The target is a TonB C-terminal domain-containing protein from Brevundimonas, possibly a single domain of it.

Target sequence: QRPTQNRGRPAPGQQGAGSAPRATGPQLAALGAQVTPNWNLNCDMPGMDDLVIRVTVRLSADGQIIGTPRLQDTRNDPTWRAASEAMLRALRATSPFTVPDGFQAQEVPFRFETKRQCGNR

Starting nanobody, numbered sequentially along the chain: QVQLVESGGGLVQAGGSLRLSCAASGFTFSSNDMHWYRQAPGKEREWVAAISSSGSSTHYADSVKGRFTISRDNAKNTVYLQMNSLKPEDTAVYYCNVNINIYYYIGTDYWGQGTQVTVSA

All structures here, and every gain, loss or tie, are computed predictions rather than measurements.

The first mutant is p.Gly107Asp in CDR3, where the glycine makes a backbone hydrogen bond with Pro109 in a target strand. It is far inferior by the score to the starting design, which remains the reference (the best design so far). No reliable pose emerges, perhaps because the closely paired backbones leave little room for a projecting side chain.

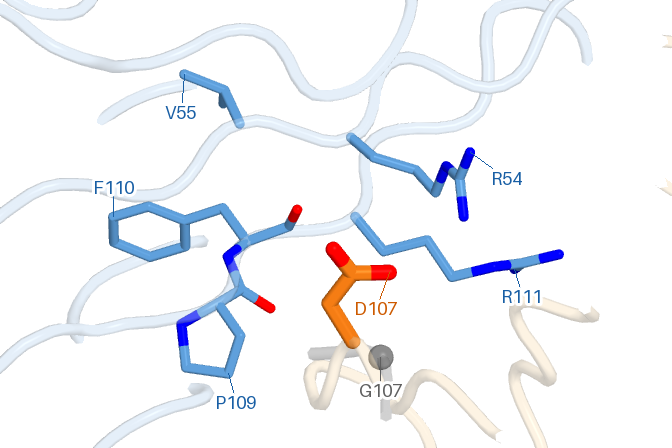
p.Gly107Asp near target Arg54, Pro109 and Phe110, with the old residue gray, the new one orange and target residues blue. Here and below, any dashes link polar atoms that lie close in one sampled model; a bond that most other predictions lack is treated as absent in the text.

In p.Tyr103Phe + p.Asp109Gly, the binder's Tyr103 originally rests against target Gly25 and Pro26, while its Asp109 forms a salt bridge with target Arg54. The score places this mutant far below the reference. It cannot be placed with confidence. Losing the charge pair is a plausible cause, though the missing tyrosine hydroxyl may also count.

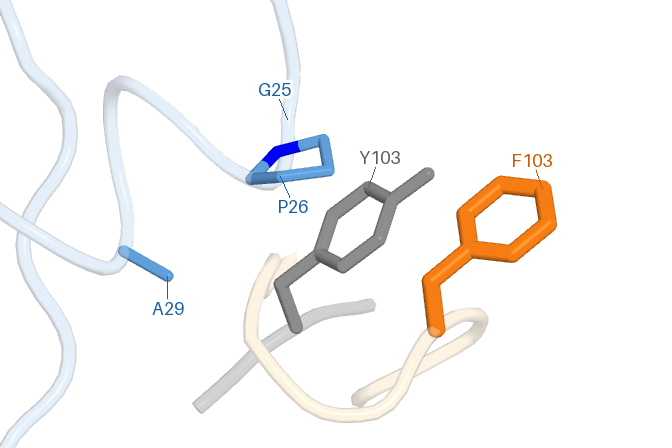
p.Tyr103Phe beside target Gly25, Pro26 and Ala29.

Mutant p.Tyr104Glu + p.Thr108Val replaces a tyrosine lying against target Arg116 and a threonine with no stable target contact. It is superior by the score and becomes the reference. Glu104 keeps the packing and adds a salt bridge to Arg116, while Val108 makes no lasting contact. Binder Ser57 gains a hydrogen bond to target Asp50, and some contacts with target Gln72, Thr74 and Arg75 lapse. The new charge pair probably helps, but neither substitution is tested alone.

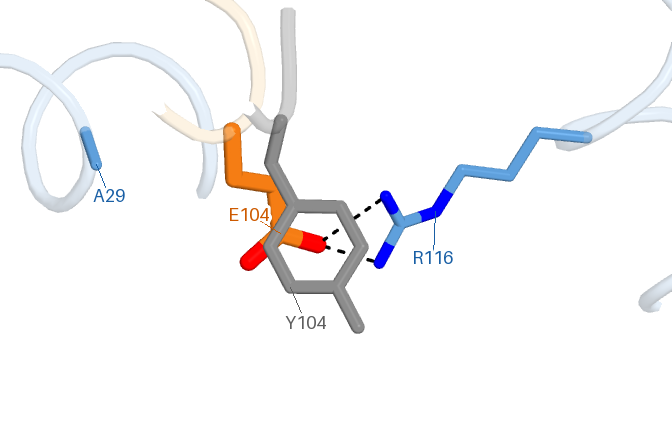
p.Tyr104Glu with target Ala29 and Arg116.

With p.Gly107Ile, the glycine bonded to the backbone of target Pro109 becomes a branched hydrophobic residue. The result is far inferior, and no dependable pose is found. Since aspartate also fares badly here, bulk or lost backbone freedom is a likelier cause than charge.

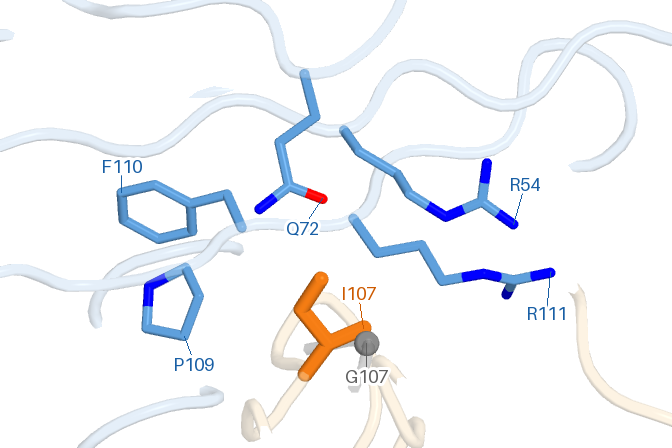
p.Gly107Ile near target Pro109, Phe110 and Arg111.

The pair p.Tyr103Glu + p.Tyr105Arg swaps two aromatic rings for charges. Tyr103 touches target Gly25 and Pro26, while Tyr105 lies on target Gly32, Ala33, Thr36 and Phe112 and bonds to Arg111 backbone to backbone. By the score, the mutant falls far short of the reference. Its placement is uncertain, and these largely nonpolar surfaces presumably suit rings better than charged groups.

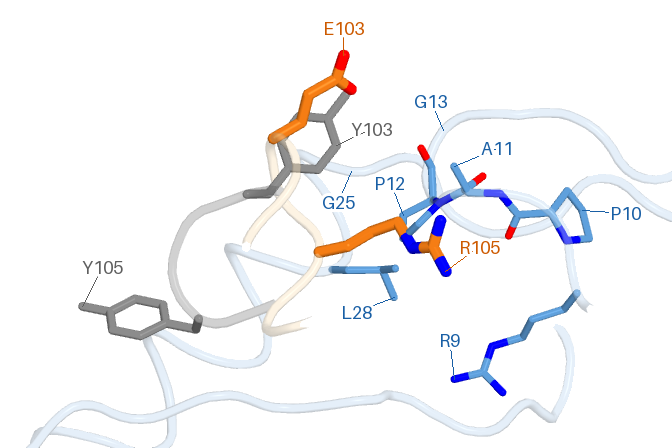
p.Tyr103Glu + p.Tyr105Arg laid onto the earlier pose, with target residues including Gly25 and Leu28.

In p.Asp33Leu + p.Tyr105Phe, the CDR1 aspartate only grazes target Val52, and the tyrosine covers the patch around target Ala33 and Phe112. This mutant is far inferior by the score. Yet Leu33 packs against Val52, Phe105 keeps the tyrosine's contacts, and binder His59 gains contacts with target Arg75. These contacts do not explain the drop.

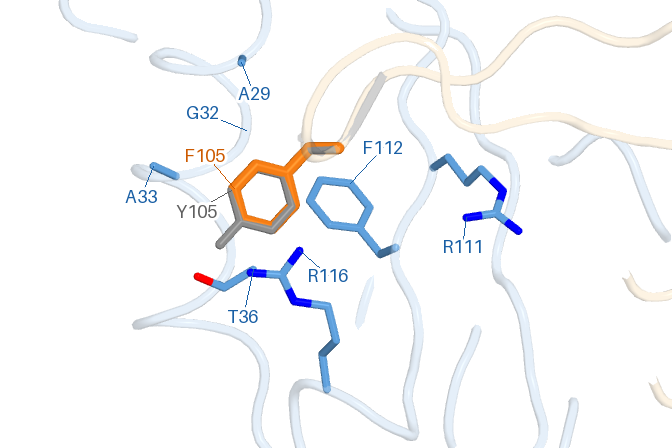
p.Tyr105Phe among target Gly32, Ala33, Thr36, Phe112 and Arg116.

Mutant p.Asn101Leu + p.Gly107Pro alters an asparagine resting on target Arg111 and the glycine paired with target Pro109. It is inferior to the reference. Leu101 still touches Arg111, and Pro107 packs against target residues Pro109 to Arg111, but the backbone bond at 107 is gone, as are the binder's hydrogen bonds to target Asp73 and, from Asn97, to Arg54. Proline's compact ring seems to be accommodated, but it has no amide hydrogen to donate, which may explain the loss.

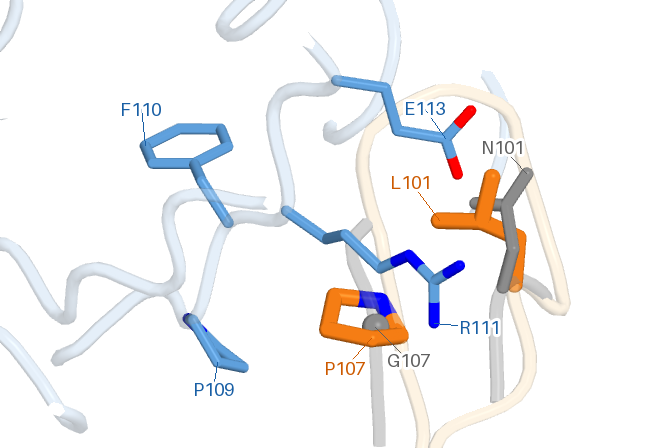
p.Asn101Leu + p.Gly107Pro with target Pro109, Phe110 and Arg111.

In p.Ser57Gln + p.Gly107Asn, the CDR2 serine hydrogen-bonds to target Asp50, and the glycine to the backbone of target Pro109. The score rates the mutant far inferior. No convincing pose results. The earlier substitutions at 107 make the asparagine the likelier cause, although the glutamine may contribute.

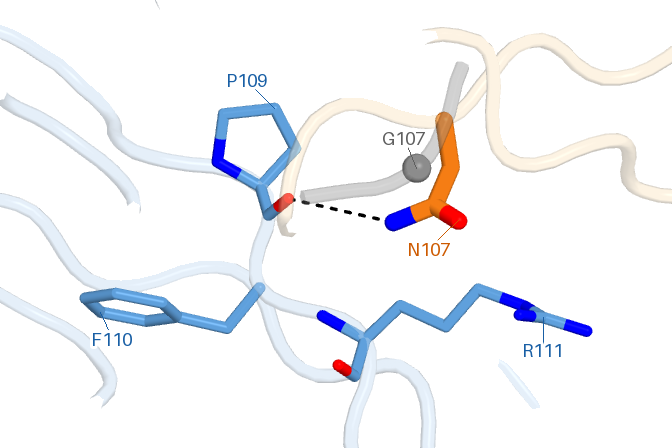
p.Gly107Asn beside target Pro109, Phe110 and Arg111.

Mutant p.Ile106Thr + p.Val108Ile changes an isoleucine packed against target Leu28 and Phe110, and a valine with no lasting contact. It ends up far inferior to the reference. The pose moves: Thr106 touches target Leu28 and Pro109 but loses Phe110, and Ile108 finds no steady partner. Threonine may fit this hydrophobic site between helix and strand poorly.

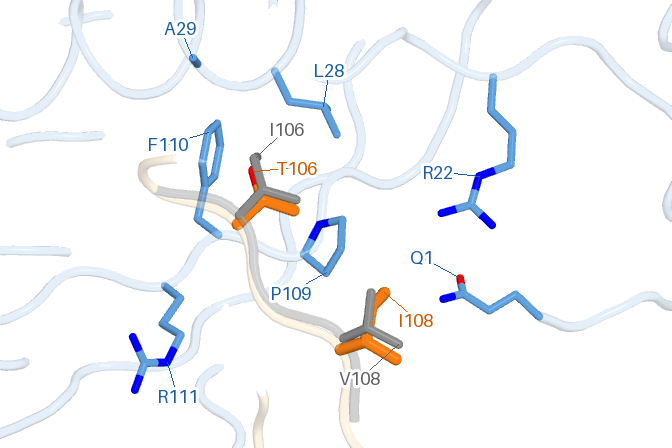
p.Ile106Thr + p.Val108Ile with target Leu28, Ala29, Pro109 and Phe110.

The substitution p.Ser56Arg affects a CDR2 serine that has no consistent target contact. By the score it is superior, and it is carried forward. Arg56 forms salt bridges with Asp49 and Asp50 in a target loop and packs against Asp50. Binder Ser52 also bonds to Asp50 and His59 engages target Arg75, although hydrogen bonds to target Asp73 and, from Asn97, to Arg54 disappear. The gain belongs to this one substitution, probably because a long, positive side chain can reach the acidic pair.

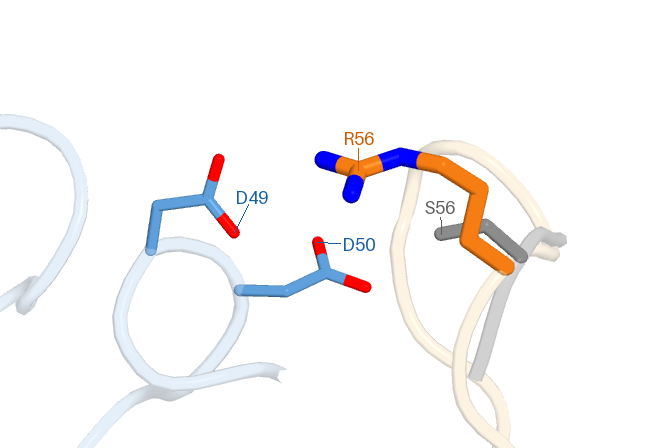
p.Ser56Arg with target Asp49 and Asp50, the old binder laid onto the new pose.

In p.Asn99Leu + p.Ile106Leu, the asparagine packs against target Arg54 and hydrogen-bonds to Arg111, while the isoleucine sits on target Leu28 and Phe110. The mutant proves far inferior by the score. Its pose cannot be trusted. Leucine at 99 has no side-chain hydrogen bond to offer, and its different branching may fit badly at 106.

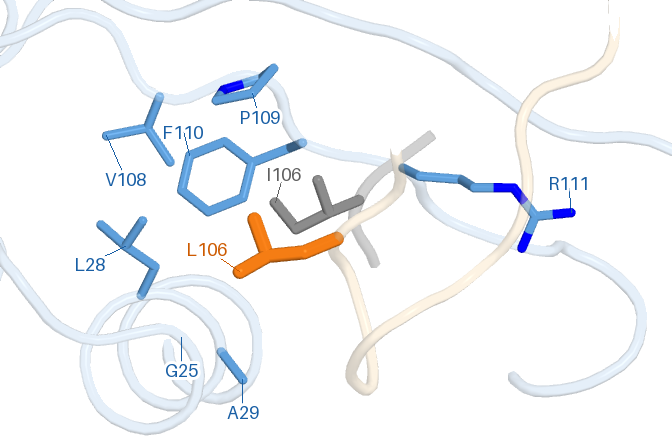
p.Ile106Leu near target Leu28, Val108 and Phe110.

Mutant p.Asp33Glu + p.Asn101Leu replaces the aspartate that brushes target Val52 and the asparagine lying on target Arg111. It is superior by the score and takes over as the reference. Glu33 forms a salt bridge with target Arg75, and Leu101 keeps the contact with Arg111. Binder Trp47 now packs against target Asp73, and Asn97 regains its bond to Arg54. Glutamate's extra reach is an appealing explanation, but the leucine may share the credit.

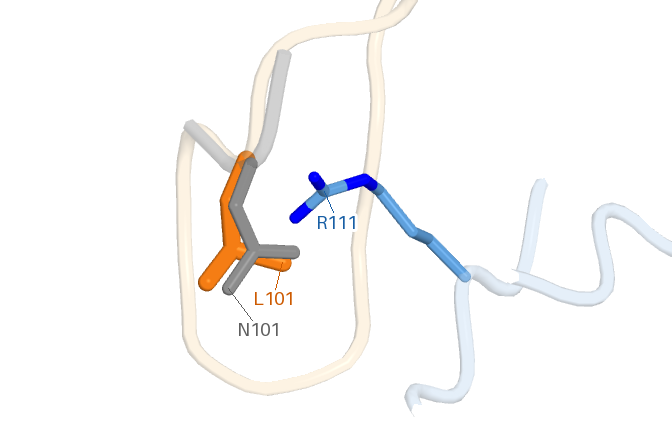
p.Asn101Leu against target Arg111.

With p.Ala50Val + p.Glu104Ile, the changes fall on a CDR2 alanine that scarcely meets target Arg75 and on the glutamate paired with target Arg116. This combination is far inferior. Val50 hardly touches Arg75 either, and Ile104 packs on Arg116 without a salt bridge. Binder Arg56 also loses its hold on target Asp49 and Asp50, so lost charge pairs at both sites probably contribute.

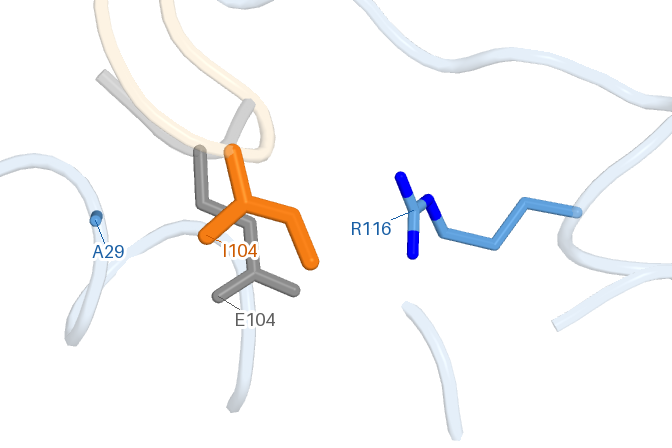
p.Glu104Ile with target Ala29 and Arg116.

The pair p.Leu101Ile + p.Ile106Met exchanges hydrophobic residues that contact target Arg111 and target Leu28 and Phe110, respectively. The score puts it far beneath the reference. Ile101 barely reaches Arg111, and Met106 touches target Leu28, Ala29 and Pro109 but not Phe110. The hydrogen bonds from binder Gly107 and Asn97 are lost too. Taken with threonine and leucine at 106, this suggests that shape matters there as well as hydrophobicity.

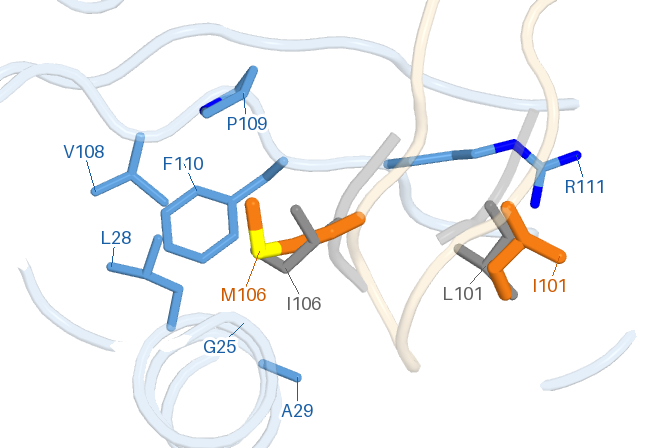
p.Leu101Ile + p.Ile106Met with target Leu28, Ala29, Phe110 and Arg111.

In p.Arg56Asn + p.Asn97Ser, the arginine bridges target Asp49 and Asp50, and the asparagine hydrogen-bonds to target Arg54. The mutant is far inferior by the score. Asn56 only skims Asp50, Ser97 has no steady contact, and binder His35 comes off Arg54. Both shorter side chains appear to miss their partners, and position 56 loses its charge as well.

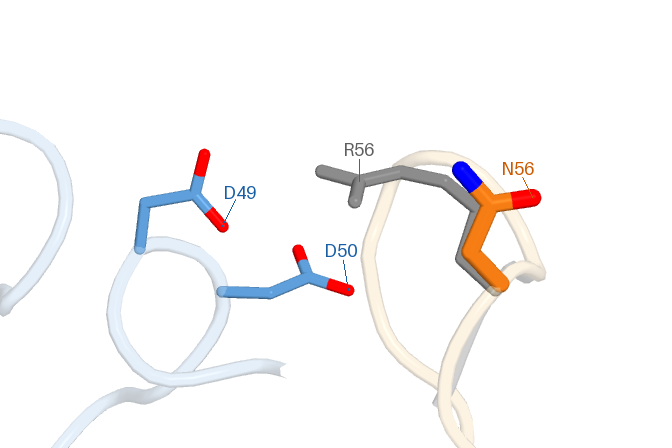
p.Arg56Asn beside target Asp49 and Asp50.

Mutant p.Glu33Asp + p.Tyr105Phe alters the glutamate paired with target Arg75 and the tyrosine on the Ala33 and Phe112 patch, which in this reference also hydrogen-bonds to target Arg116. It scores as far inferior. Asp33 packs on target Val52 with no salt bridge, and Phe105 stays on the patch but loses Arg116. Binder His35, Trp47 and Asn97 also shed contacts. Both mutants carrying Phe105 fare badly, hinting that the hydroxyl matters, though each also changes position 33.

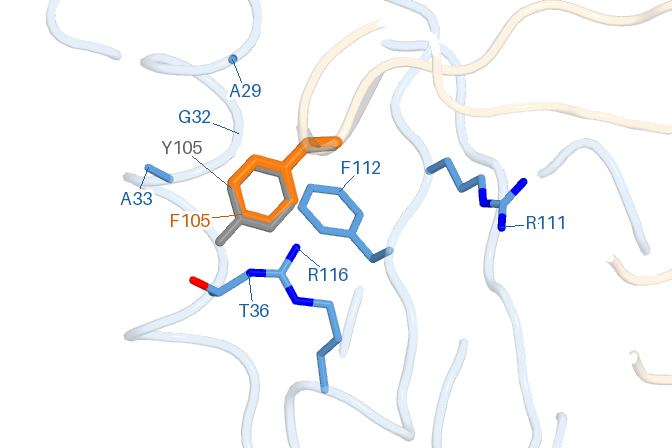
p.Tyr105Phe with target Ala33, Thr36, Phe112 and Arg116.

The best design carries p.Asp33Glu + p.Ser56Arg + p.Asn101Leu + p.Tyr104Glu + p.Thr108Val. It is far superior to the start by the score, and its interface is predicted with confidence.

Final sequence: QVQLVESGGGLVQAGGSLRLSCAASGFTFSSNEMHWYRQAPGKEREWVAAISSSGRSTHYADSVKGRFTISRDNAKNTVYLQMNSLKPEDTAVYYCNVNILIYEYIGVDYWGQGTQVTVSA

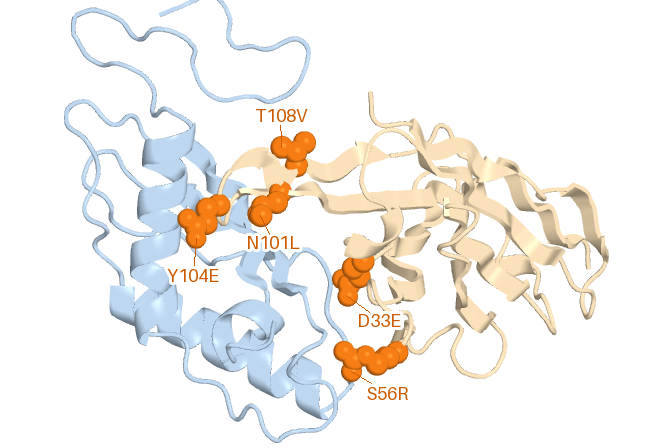
The final complex, with the target pale blue, the binder pale orange and the side chains that differ from the start as orange spheres.

The predictions favor a CDR3 that pairs its backbone with the target strand at Pro109 and Arg111, using Gly107 and Tyr105. They favor the ring of Tyr105 over target Gly32, Ala33, Thr36 and Phe112, Ile106 against target Leu28 and Phe110, and Tyr103 by target Gly25. Target Arg54 is best met by polar partners (binder Tyr37, Asn97 and Asp109), and target Arg111 by Asn99, with leucine acceptable at 101.

Around this core, the predictions favor long side chains of complementary charge: Glu104 for target Arg116, Glu33 for target Arg75, and Arg56 for target Asp49 and Asp50. Of these, only the arginine's benefit is shown in isolation. They disfavor replacing Gly107 and, on evidence from paired substitutions, reshaping Ile106, putting charges at 103 and 105, removing the Tyr105 hydroxyl, or shortening or neutralizing the residues that meet the target's charges.